The binder covered a largely helical surface of the bacterial TrpR-like protein YerC/YecD, where exposed hydrophobic side chains lay among glutamates, arginines and small polar residues. All structures and binding outcomes described here came from computation, not from measurement.

Target sequence: MGNGIEKEEKKILENFAATELFRAILTLKNVDECRRFFRDVCTIGEIREISARLQIARKLSGSAPPSYEDIAEQLTTSTATVTRVAHWLHHGRGGYPLILKRLGY

Starting minibinder, 91 residues: SKEEREYRELKAAGDSIAVKLEAGRKAYKAVAKIKSKEQLENAKLFLLAELIDLYIDAKIYAEATKNAKLKKYLNRLADETEKLMEKVAGL

Here is the predicted structure of the unmutated complex.
């Protein structure tokens, strides 16, 4: 059931356009360059939403994390959003653990 | 209560998935009429990407809720999305 989904996801993530995006991101050298590239590519709302997801993952990864309801209130988001991020943090594709570790969390 | 807020917000997320799934069914009908092979493959890729996200979110929310009726509703949405994905892939 889920194996077909992961194969289709992989095809999309590995296609030429997606790979070019990831290669472009890898050339960014500092926060200012990140601000410039992502502001050109994303709306401000999209940046805020992505930023909020990282903060949710950060709060969930602590030694005594707040409840999902408390996190949703603290970050002005829904418990559905917190639930979604929790799933990707613990059972996703390893992206959140990788980055949180590198940031020192 | 925390349980009532969780139910309400997971239900709203499911209802949003249901709306997007219906839009996906309409998109499938349009994609199925595309005659250009290149345009068809591009449209299939776009639609599959959206359906993959709907499927995964429905399964996440179904696993998260303890409410049996909501869990059944969300799993039904996931099943219907998967069936639509199979139809799109077969184009």
């Amino acid at each position: 059931m889920g194996n077909g989904i992961e194969k289709e996801e992989k095809k999309i993530l590995e296609n030429f356009a997606a790979t070019e995006l990831f290669r472009a991101i890898l050339t960014l050298k500092n926060v200012d360059e990140c601000r410039r590239f992502f502001r050109d590519v994303c709306t401000i709302g999209e940046i805020r939403e992505i930023s909020a997801r990282l903060q949710i993952a950060r709060k969930l990864s602590g030694s005594a994390p707040p409840s999902y309801e408390d996190i949703a209130e603290q970050l002005t988001t829904s418990t559905a959003t917190v639930t979604r991020v929790a799933h990707w943090l613990h059972h996703g594709r390893g992206g959140y653990p990788l980055i949180l570790k590198r940031l020192g969390y | 209560s925390k349980e009532e807020r969780e139910y309400r917000e997971l239900k709203a997320a499911g209802d949003s998935i249901a709306v997007k799934l219906e839009a996906g069914r309409k998109a499938y009908k349009a994609v199925a009429k595309i005659k250009s092979k290149e345009q068809l493959e591009n449209a299939k890729l776009f639609l599959l990407a959206e359906l993959i996200d709907l499927y995964i979110d429905a399964k996440i929310y179904a696993e998260a809720t303890k409410n049996a009726k909501l869990k059944k509703y969300l799993n039904r949405l996931a099943d219907e999305t998967e069936k639509l994905m199979e139809k799109v892939a077969g184009l």

The binder's first helix lay against target Glu69 and the stretch from Ser78 to Ala80. Its second helix crossed target Arg84, His87 and Trp88 and reached Ile5, Glu8 and Ile12, while its third met the target's amino-terminal end.

The first design combined three binder mutations: Glu9 to Lys, Leu48 to Phe and Asp57 to Lys. Glu9 had hydrogen-bonded to target Thr79, Leu48 had grazed target Glu8 and Ile12, and Asp57 had formed a salt bridge with target Arg84. Predicted affinity fell sharply, and the start remained the running best. No reliable pose emerged. The charge reversals may have spoiled both polar contacts, but the blame could not be divided.

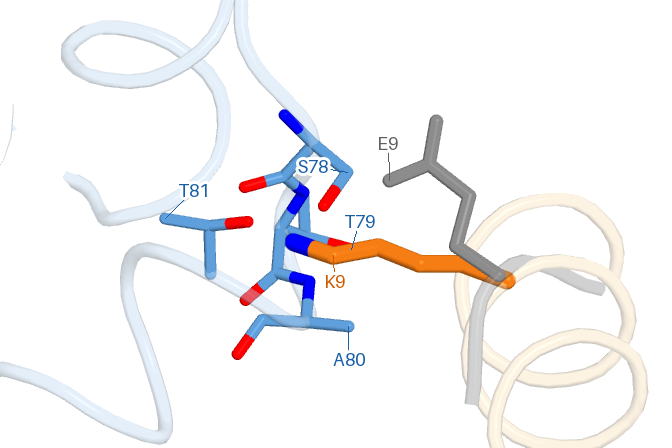
Binder Glu9 (gray) to Lys (orange), laid onto the earlier design's pose, with target Ser78, Thr79, Ala80 and Thr81 (blue). Here and below, any dashes link polar atoms that lie close in one sampled model; the text follows the consensus of the predictions, so the two can differ.

Binder Leu10, which rested on target Ala80 from the first helix, was changed to Tyr. The modelled interface improved, and this design became the running best. The tyrosine kept that contact, reached target Thr83 and hydrogen-bonded to it, while binder Glu9 and Tyr61 gained bonds to the target backbone at Ala80. A ring with a polar tip probably suited this partly polar patch.

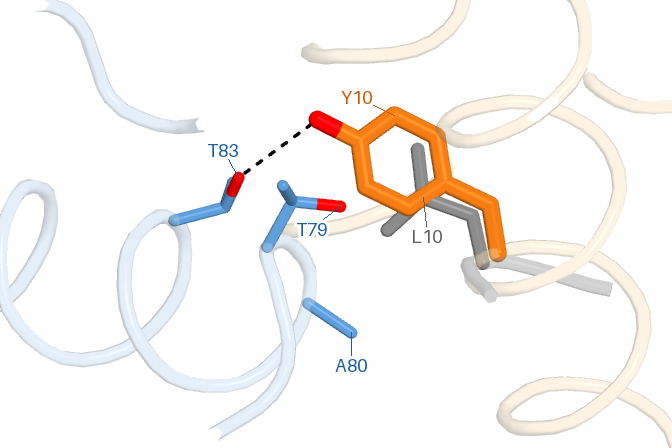
Binder Leu10 to Tyr, beside target Thr79, Ala80 and Thr83.

Next came Arg5 to Ile, at a first-helix position that formed a salt bridge with target Glu69. Predicted affinity was essentially unchanged, and the arginine stayed. The isoleucine made no lasting contact with the target, which suggested that the bridge had been worth little.

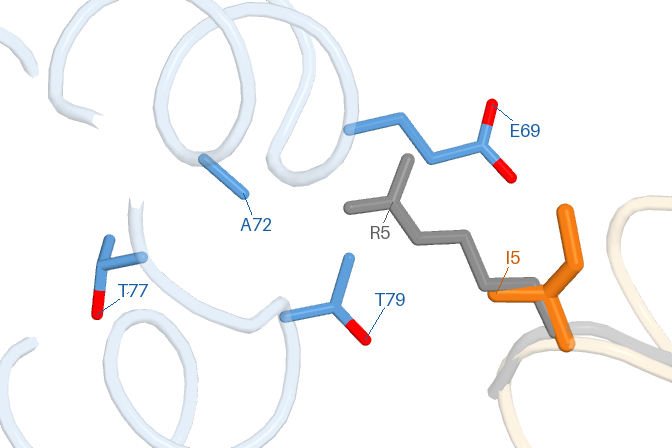
Binder Arg5 to Ile, near target Glu69, Ala72, Thr77 and Thr79.

In the second helix, binder Ala49, which only brushed target Ile12, became Phe. By the model, this design was far less likely to bind, and it was dropped. The ring lay against Ile12, but binder Tyr10 lost its packing on target Thr83, and binder Ile52 its packing on target Glu9. The added bulk may have shifted the whole binder.

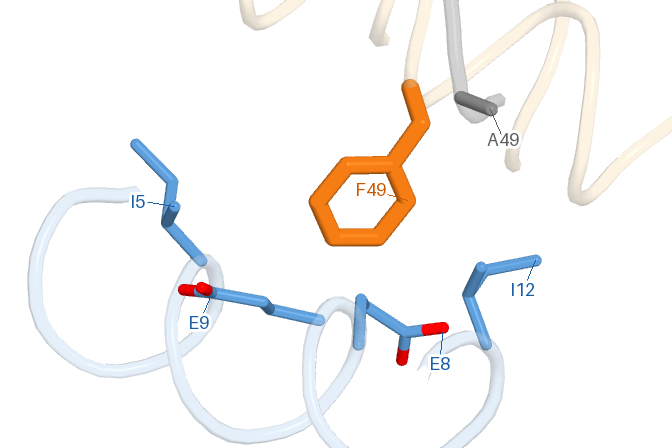
Binder Ala49 to Phe, with target Ile5, Glu8, Glu9 and Ile12.

Binder Glu6, in marginal contact with target Thr79 from the first helix, was mutated to Arg. Predicted affinity increased, and Arg6 joined Tyr10 in the running best. The arginine leaned on target Tyr68 and formed a salt bridge with Glu69, so both its reach and its positive charge probably helped.

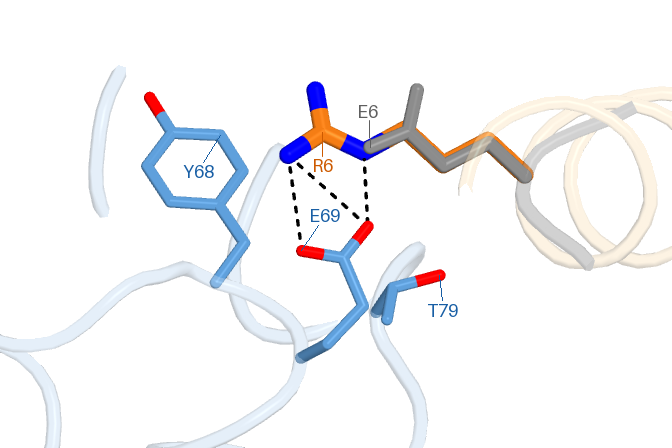
Binder Glu6 to Arg, with target Tyr68, Glu69 and Thr79.

Ile60 to Ser altered a second-helix residue that sat against target Arg84 and His87. The modelled interface deteriorated greatly, so Ile60 was retained. Serine touched only His87, and binder Ile56 also came away from target Ile5. A small polar side chain apparently could not fill the space in the middle of the interface.

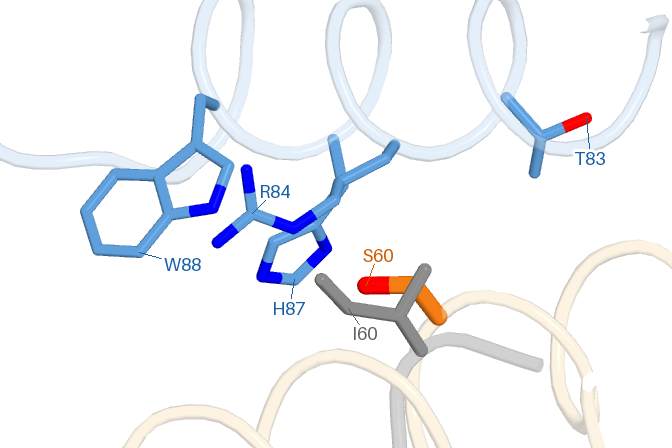
Binder Ile60 to Ser, with target Thr83, Arg84, His87 and Trp88.

Binder Glu9 to Lys was then tried alone. The glutamate had touched target Ser78 and hydrogen-bonded to the Thr79 side chain and the backbone of Thr79 and Ala80. Predicted affinity decreased, and the mutation was set aside. Lysine kept only the Ser78 contact. A target helix began here, and the exposed backbone amides at a helix start generally favor negative charge, which may explain why lysine fitted poorly.

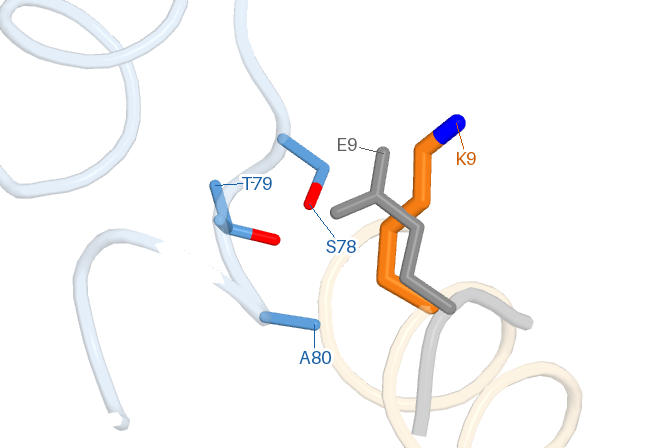
Binder Glu9 to Lys, beside target Ser78, Thr79 and Ala80.

Binder Tyr61, on the second helix against target Ala80, was changed to Met. The design was about as likely to bind, by the model, and Tyr61 remained. Methionine touched both Ala80 and Arg84 of the target, though binder Ile52 lost contact with target Glu9. The aromatic ring seemed dispensable here.

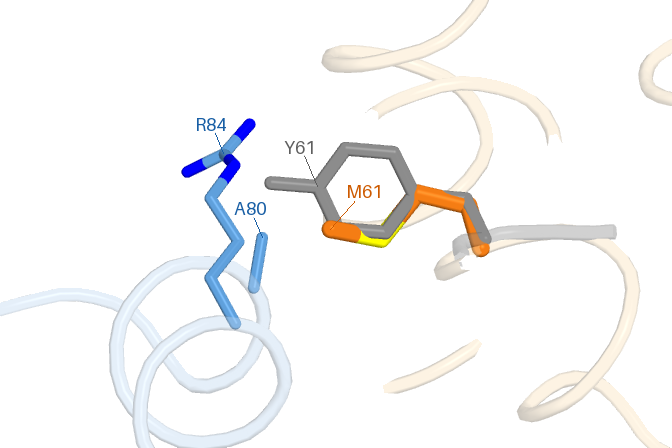
Binder Tyr61 to Met, with target Ala80 and Arg84.

Another design changed the second helix with Ile52 to Arg, Asp57 to Tyr and Tyr61 to Gln. Ile52 had lain on target Glu8 and Glu9, Asp57 had paired with target Arg84, and Tyr61 had touched target Ala80. Predicted affinity dropped steeply, and none of these mutations was kept. The model could not place the binder with confidence. Losing the salt bridge or the hydrophobic packing were plausible causes, but neither was isolated.

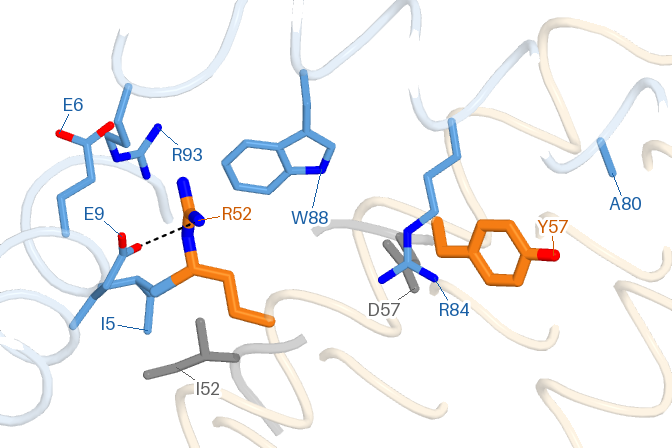
Binder Ile52 to Arg and Asp57 to Tyr, with target residues including Ile5, Glu9, Ala80 and Arg84.

Binder Ile56, which touched target Ile5 and Trp88 from the second helix, became Tyr. By the model, the design was more likely to bind, and it took over as the running best. Tyrosine preserved both contacts, rested on target Glu9 and hydrogen-bonded to target Glu9 and Arg93. Binder Ile60 also reached Trp88. The ring probably covered the hydrophobic patch while its hydroxyl satisfied the charged rim.

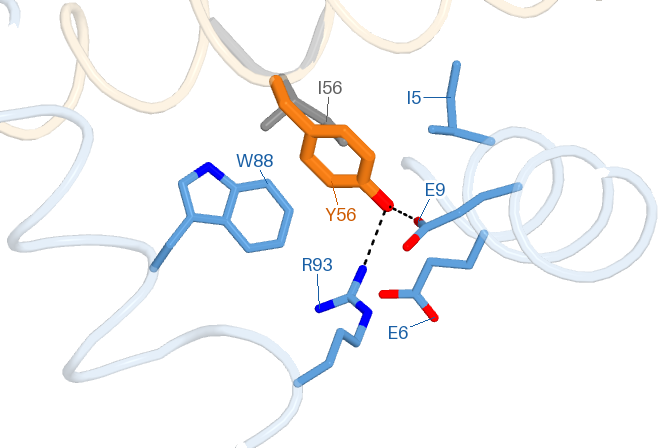
Binder Ile56 to Tyr, among target Ile5, Glu6, Glu9, Trp88 and Arg93.

Lys2 to Ser, Asp57 to Glu and Ala89 to His put one mutation in each binder helix. Lys2 had touched target Glu69, Asp57 had bridged to target Arg84, and Ala89 had met target Glu8. The modelled interface deteriorated, leaving the running best in place. Ser2 and His89 hydrogen-bonded to those same glutamates, but Glu57 touched Arg84 without a salt bridge, and binder Tyr56 and Met85 lost some packing. The new bonds apparently did not offset the combined losses.

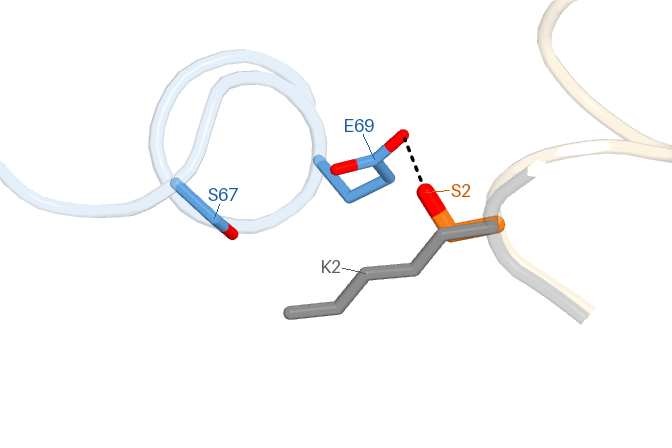
Binder Lys2 to Ser, near target Ser67 and Glu69.

Binder Arg6, which lay on target Tyr68 and Thr79 and paired with Glu69, was returned to Glu. Predicted affinity decreased, so Arg6 stayed. The glutamate only skimmed Thr79. Binder Arg5 took up a bridge to Glu69, but this seemed a poor substitute for the contacts made from position 6.

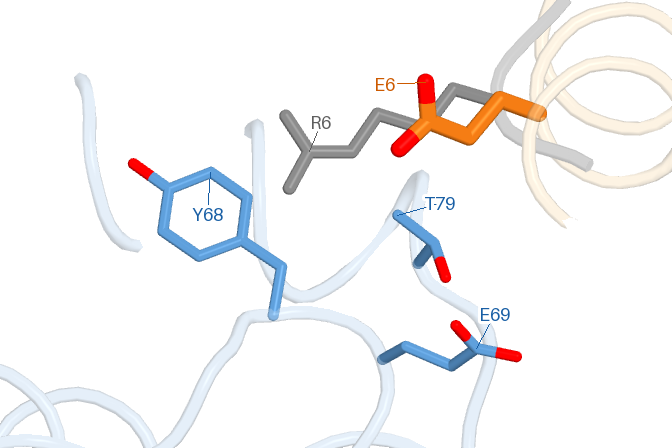
Binder Arg6 to Glu, with target Tyr68, Glu69 and Thr79.

Binder Glu9, with its hydrogen bonds to target Thr79 and Ala80, was next changed to Thr. Predicted affinity held about level, and the running best kept glutamate. Threonine nestled against both residues without those bonds, and binder Tyr61 gained a hydrogen bond to target Arg84. Lysine's earlier penalty therefore probably reflected its charge or length more than the missing bonds.

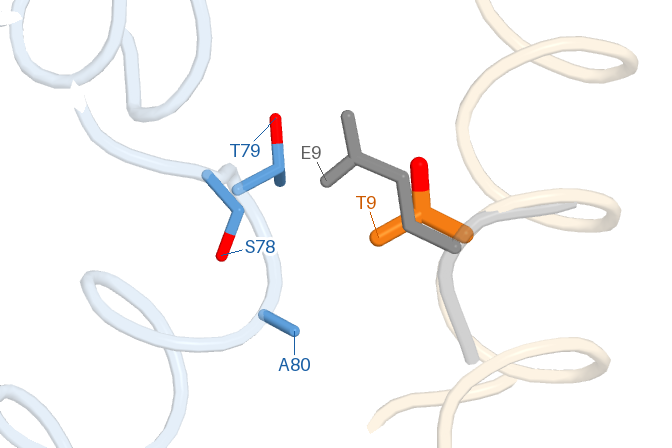
Binder Glu9 to Thr, beside target Ser78, Thr79 and Ala80.

Lys2 to Glu reversed the charge of a binder residue resting on target Glu69. The modelled interface was neither better nor worse, and the mutation was not adopted. The new glutamate still touched Glu69 despite their like charges, perhaps because water screened the repulsion at this end of the helix.

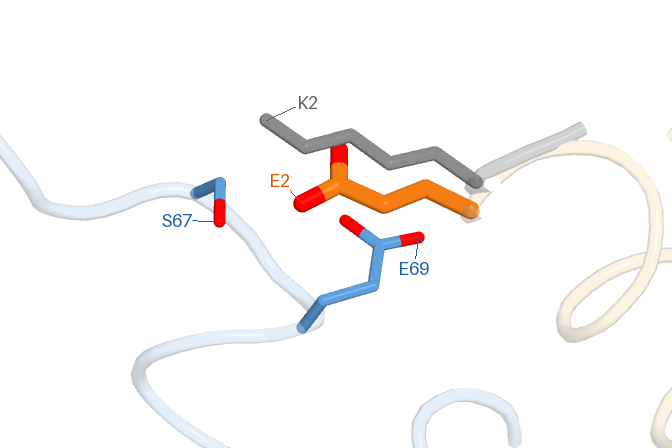
Binder Lys2 to Glu, near target Ser67 and Glu69.

Binder Arg6, the partner of target Tyr68, Glu69 and Thr79, was then mutated to Asp. This design was less likely to bind, by the model, and was discarded. Aspartate hydrogen-bonded to Thr79 but lost the other two partners, and binder Arg5 again bridged to Glu69. Both acids thus trailed arginine, consistent with a preference for a long, positive side chain.

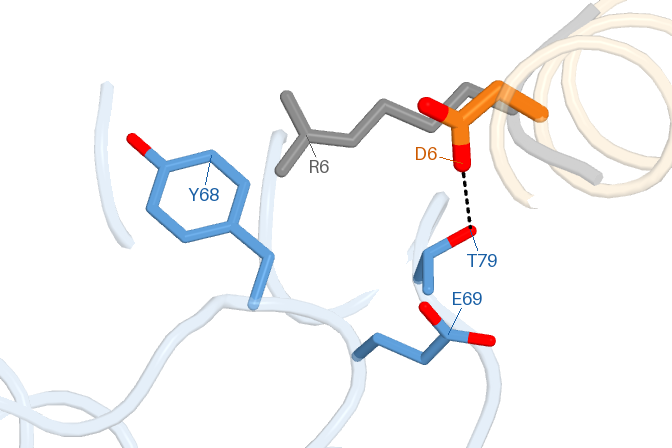
Binder Arg6 to Asp, with target Tyr68, Glu69 and Thr79.

Lys2 to Val placed a small hydrophobic residue where the binder's lysine had touched target Glu69. Predicted affinity hardly moved, and Lys2 remained. Valine made the same contact. With positive, negative and nonpolar residues faring alike, this position appeared to contribute little.

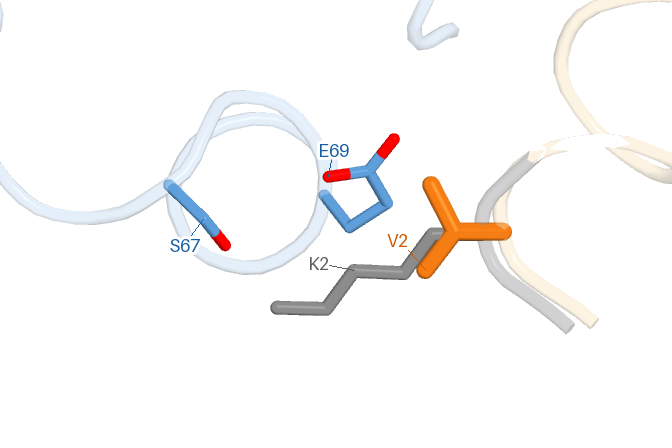
Binder Lys2 to Val, near target Ser67 and Glu69.

Binder Lys2 to Leu, Tyr10 to Phe and Tyr56 to Ile were made together. Lys2 had touched target Glu69, while Tyr10 had hydrogen-bonded to target Thr83, and Tyr56 to target Glu9 and Arg93. The modelled interface deteriorated severely, and the running best stood. Leu2 and Phe10 maintained the earlier packing, but the tyrosines' hydrogen bonds vanished, and Ile56 held only target Trp88. Given the tolerance of position 2, losing the tyrosines was the likelier cause, although their shares were unresolved.

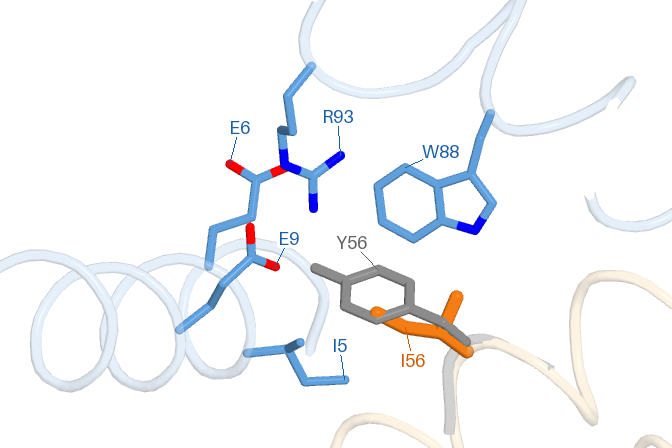
Binder Tyr56 to Ile, among target Ile5, Glu6, Glu9, Trp88 and Arg93.

Glu9 to Asp, Leu45 to Thr and Met85 to Val shortened a side chain on each binder helix. Glu9 had engaged target Ser78, Thr79 and Ala80, Leu45 had touched target Ile12, and Met85 had spanned target Gly4, Ile5 and Glu8. Predicted affinity increased, and all three entered the running best. Asp9 still touched Ser78 and hydrogen-bonded to Thr79, Thr45 stayed on Ile12, and Val85 kept only Ile5. These reduced contacts did not explain the gain, and no single mutation could be credited.

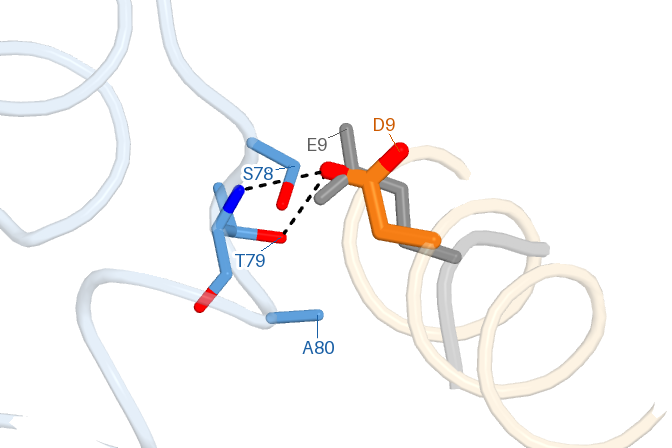
Binder Glu9 to Asp, beside target Ser78, Thr79 and Ala80.

That design was the best of the series and, by the model, far more likely to bind than the start. It carried Arg6, Asp9, Tyr10, Thr45, Tyr56 and Val85, and its interface was predicted with confidence.

Final sequence: SKEERRYRDYKAAGDSIAVKLEAGRKAYKAVAKIKSKEQLENAKTFLLAELIDLYYDAKIYAEATKNAKLKKYLNRLADETEKLVEKVAGL

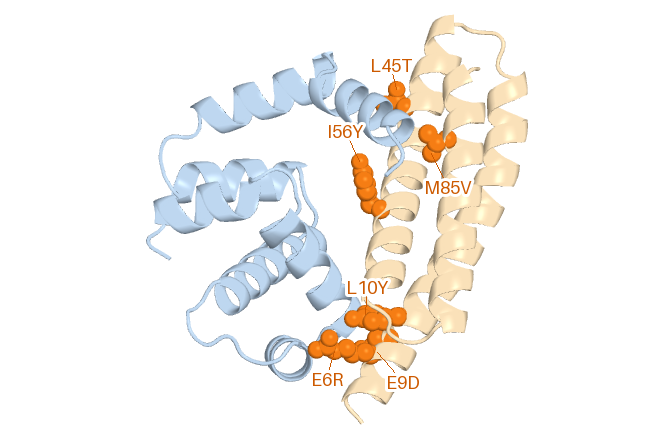
The whole final complex, with the target pale blue, the binder pale orange and the side chains that differ from the start as orange spheres.

Against this target, the predictions favored tyrosines at binder positions 10 and 56, where each combined packing with hydrogen bonding, one at target Ala80 and Thr83 and the other at target Ile5, Trp88, Glu9 and Arg93. They also favored arginine at position 6, facing target Tyr68 and Glu69, and a substantial hydrophobic residue such as isoleucine at position 60. Asp57 seemed worth keeping opposite target Arg84, though it was only ever replaced alongside other mutations. Position 9 accepted an acid or threonine beside target Thr79, and smaller residues at 45 and 85 were favored only as a set with Asp9. Positions 2, 5 and 61 tolerated the single substitutions tried. The changes to avoid, by the model, were an acid at position 6, lysine at 9, a bulky ring at 49, a small polar residue at 60 and the joint loss of the tyrosines at 10 and 56.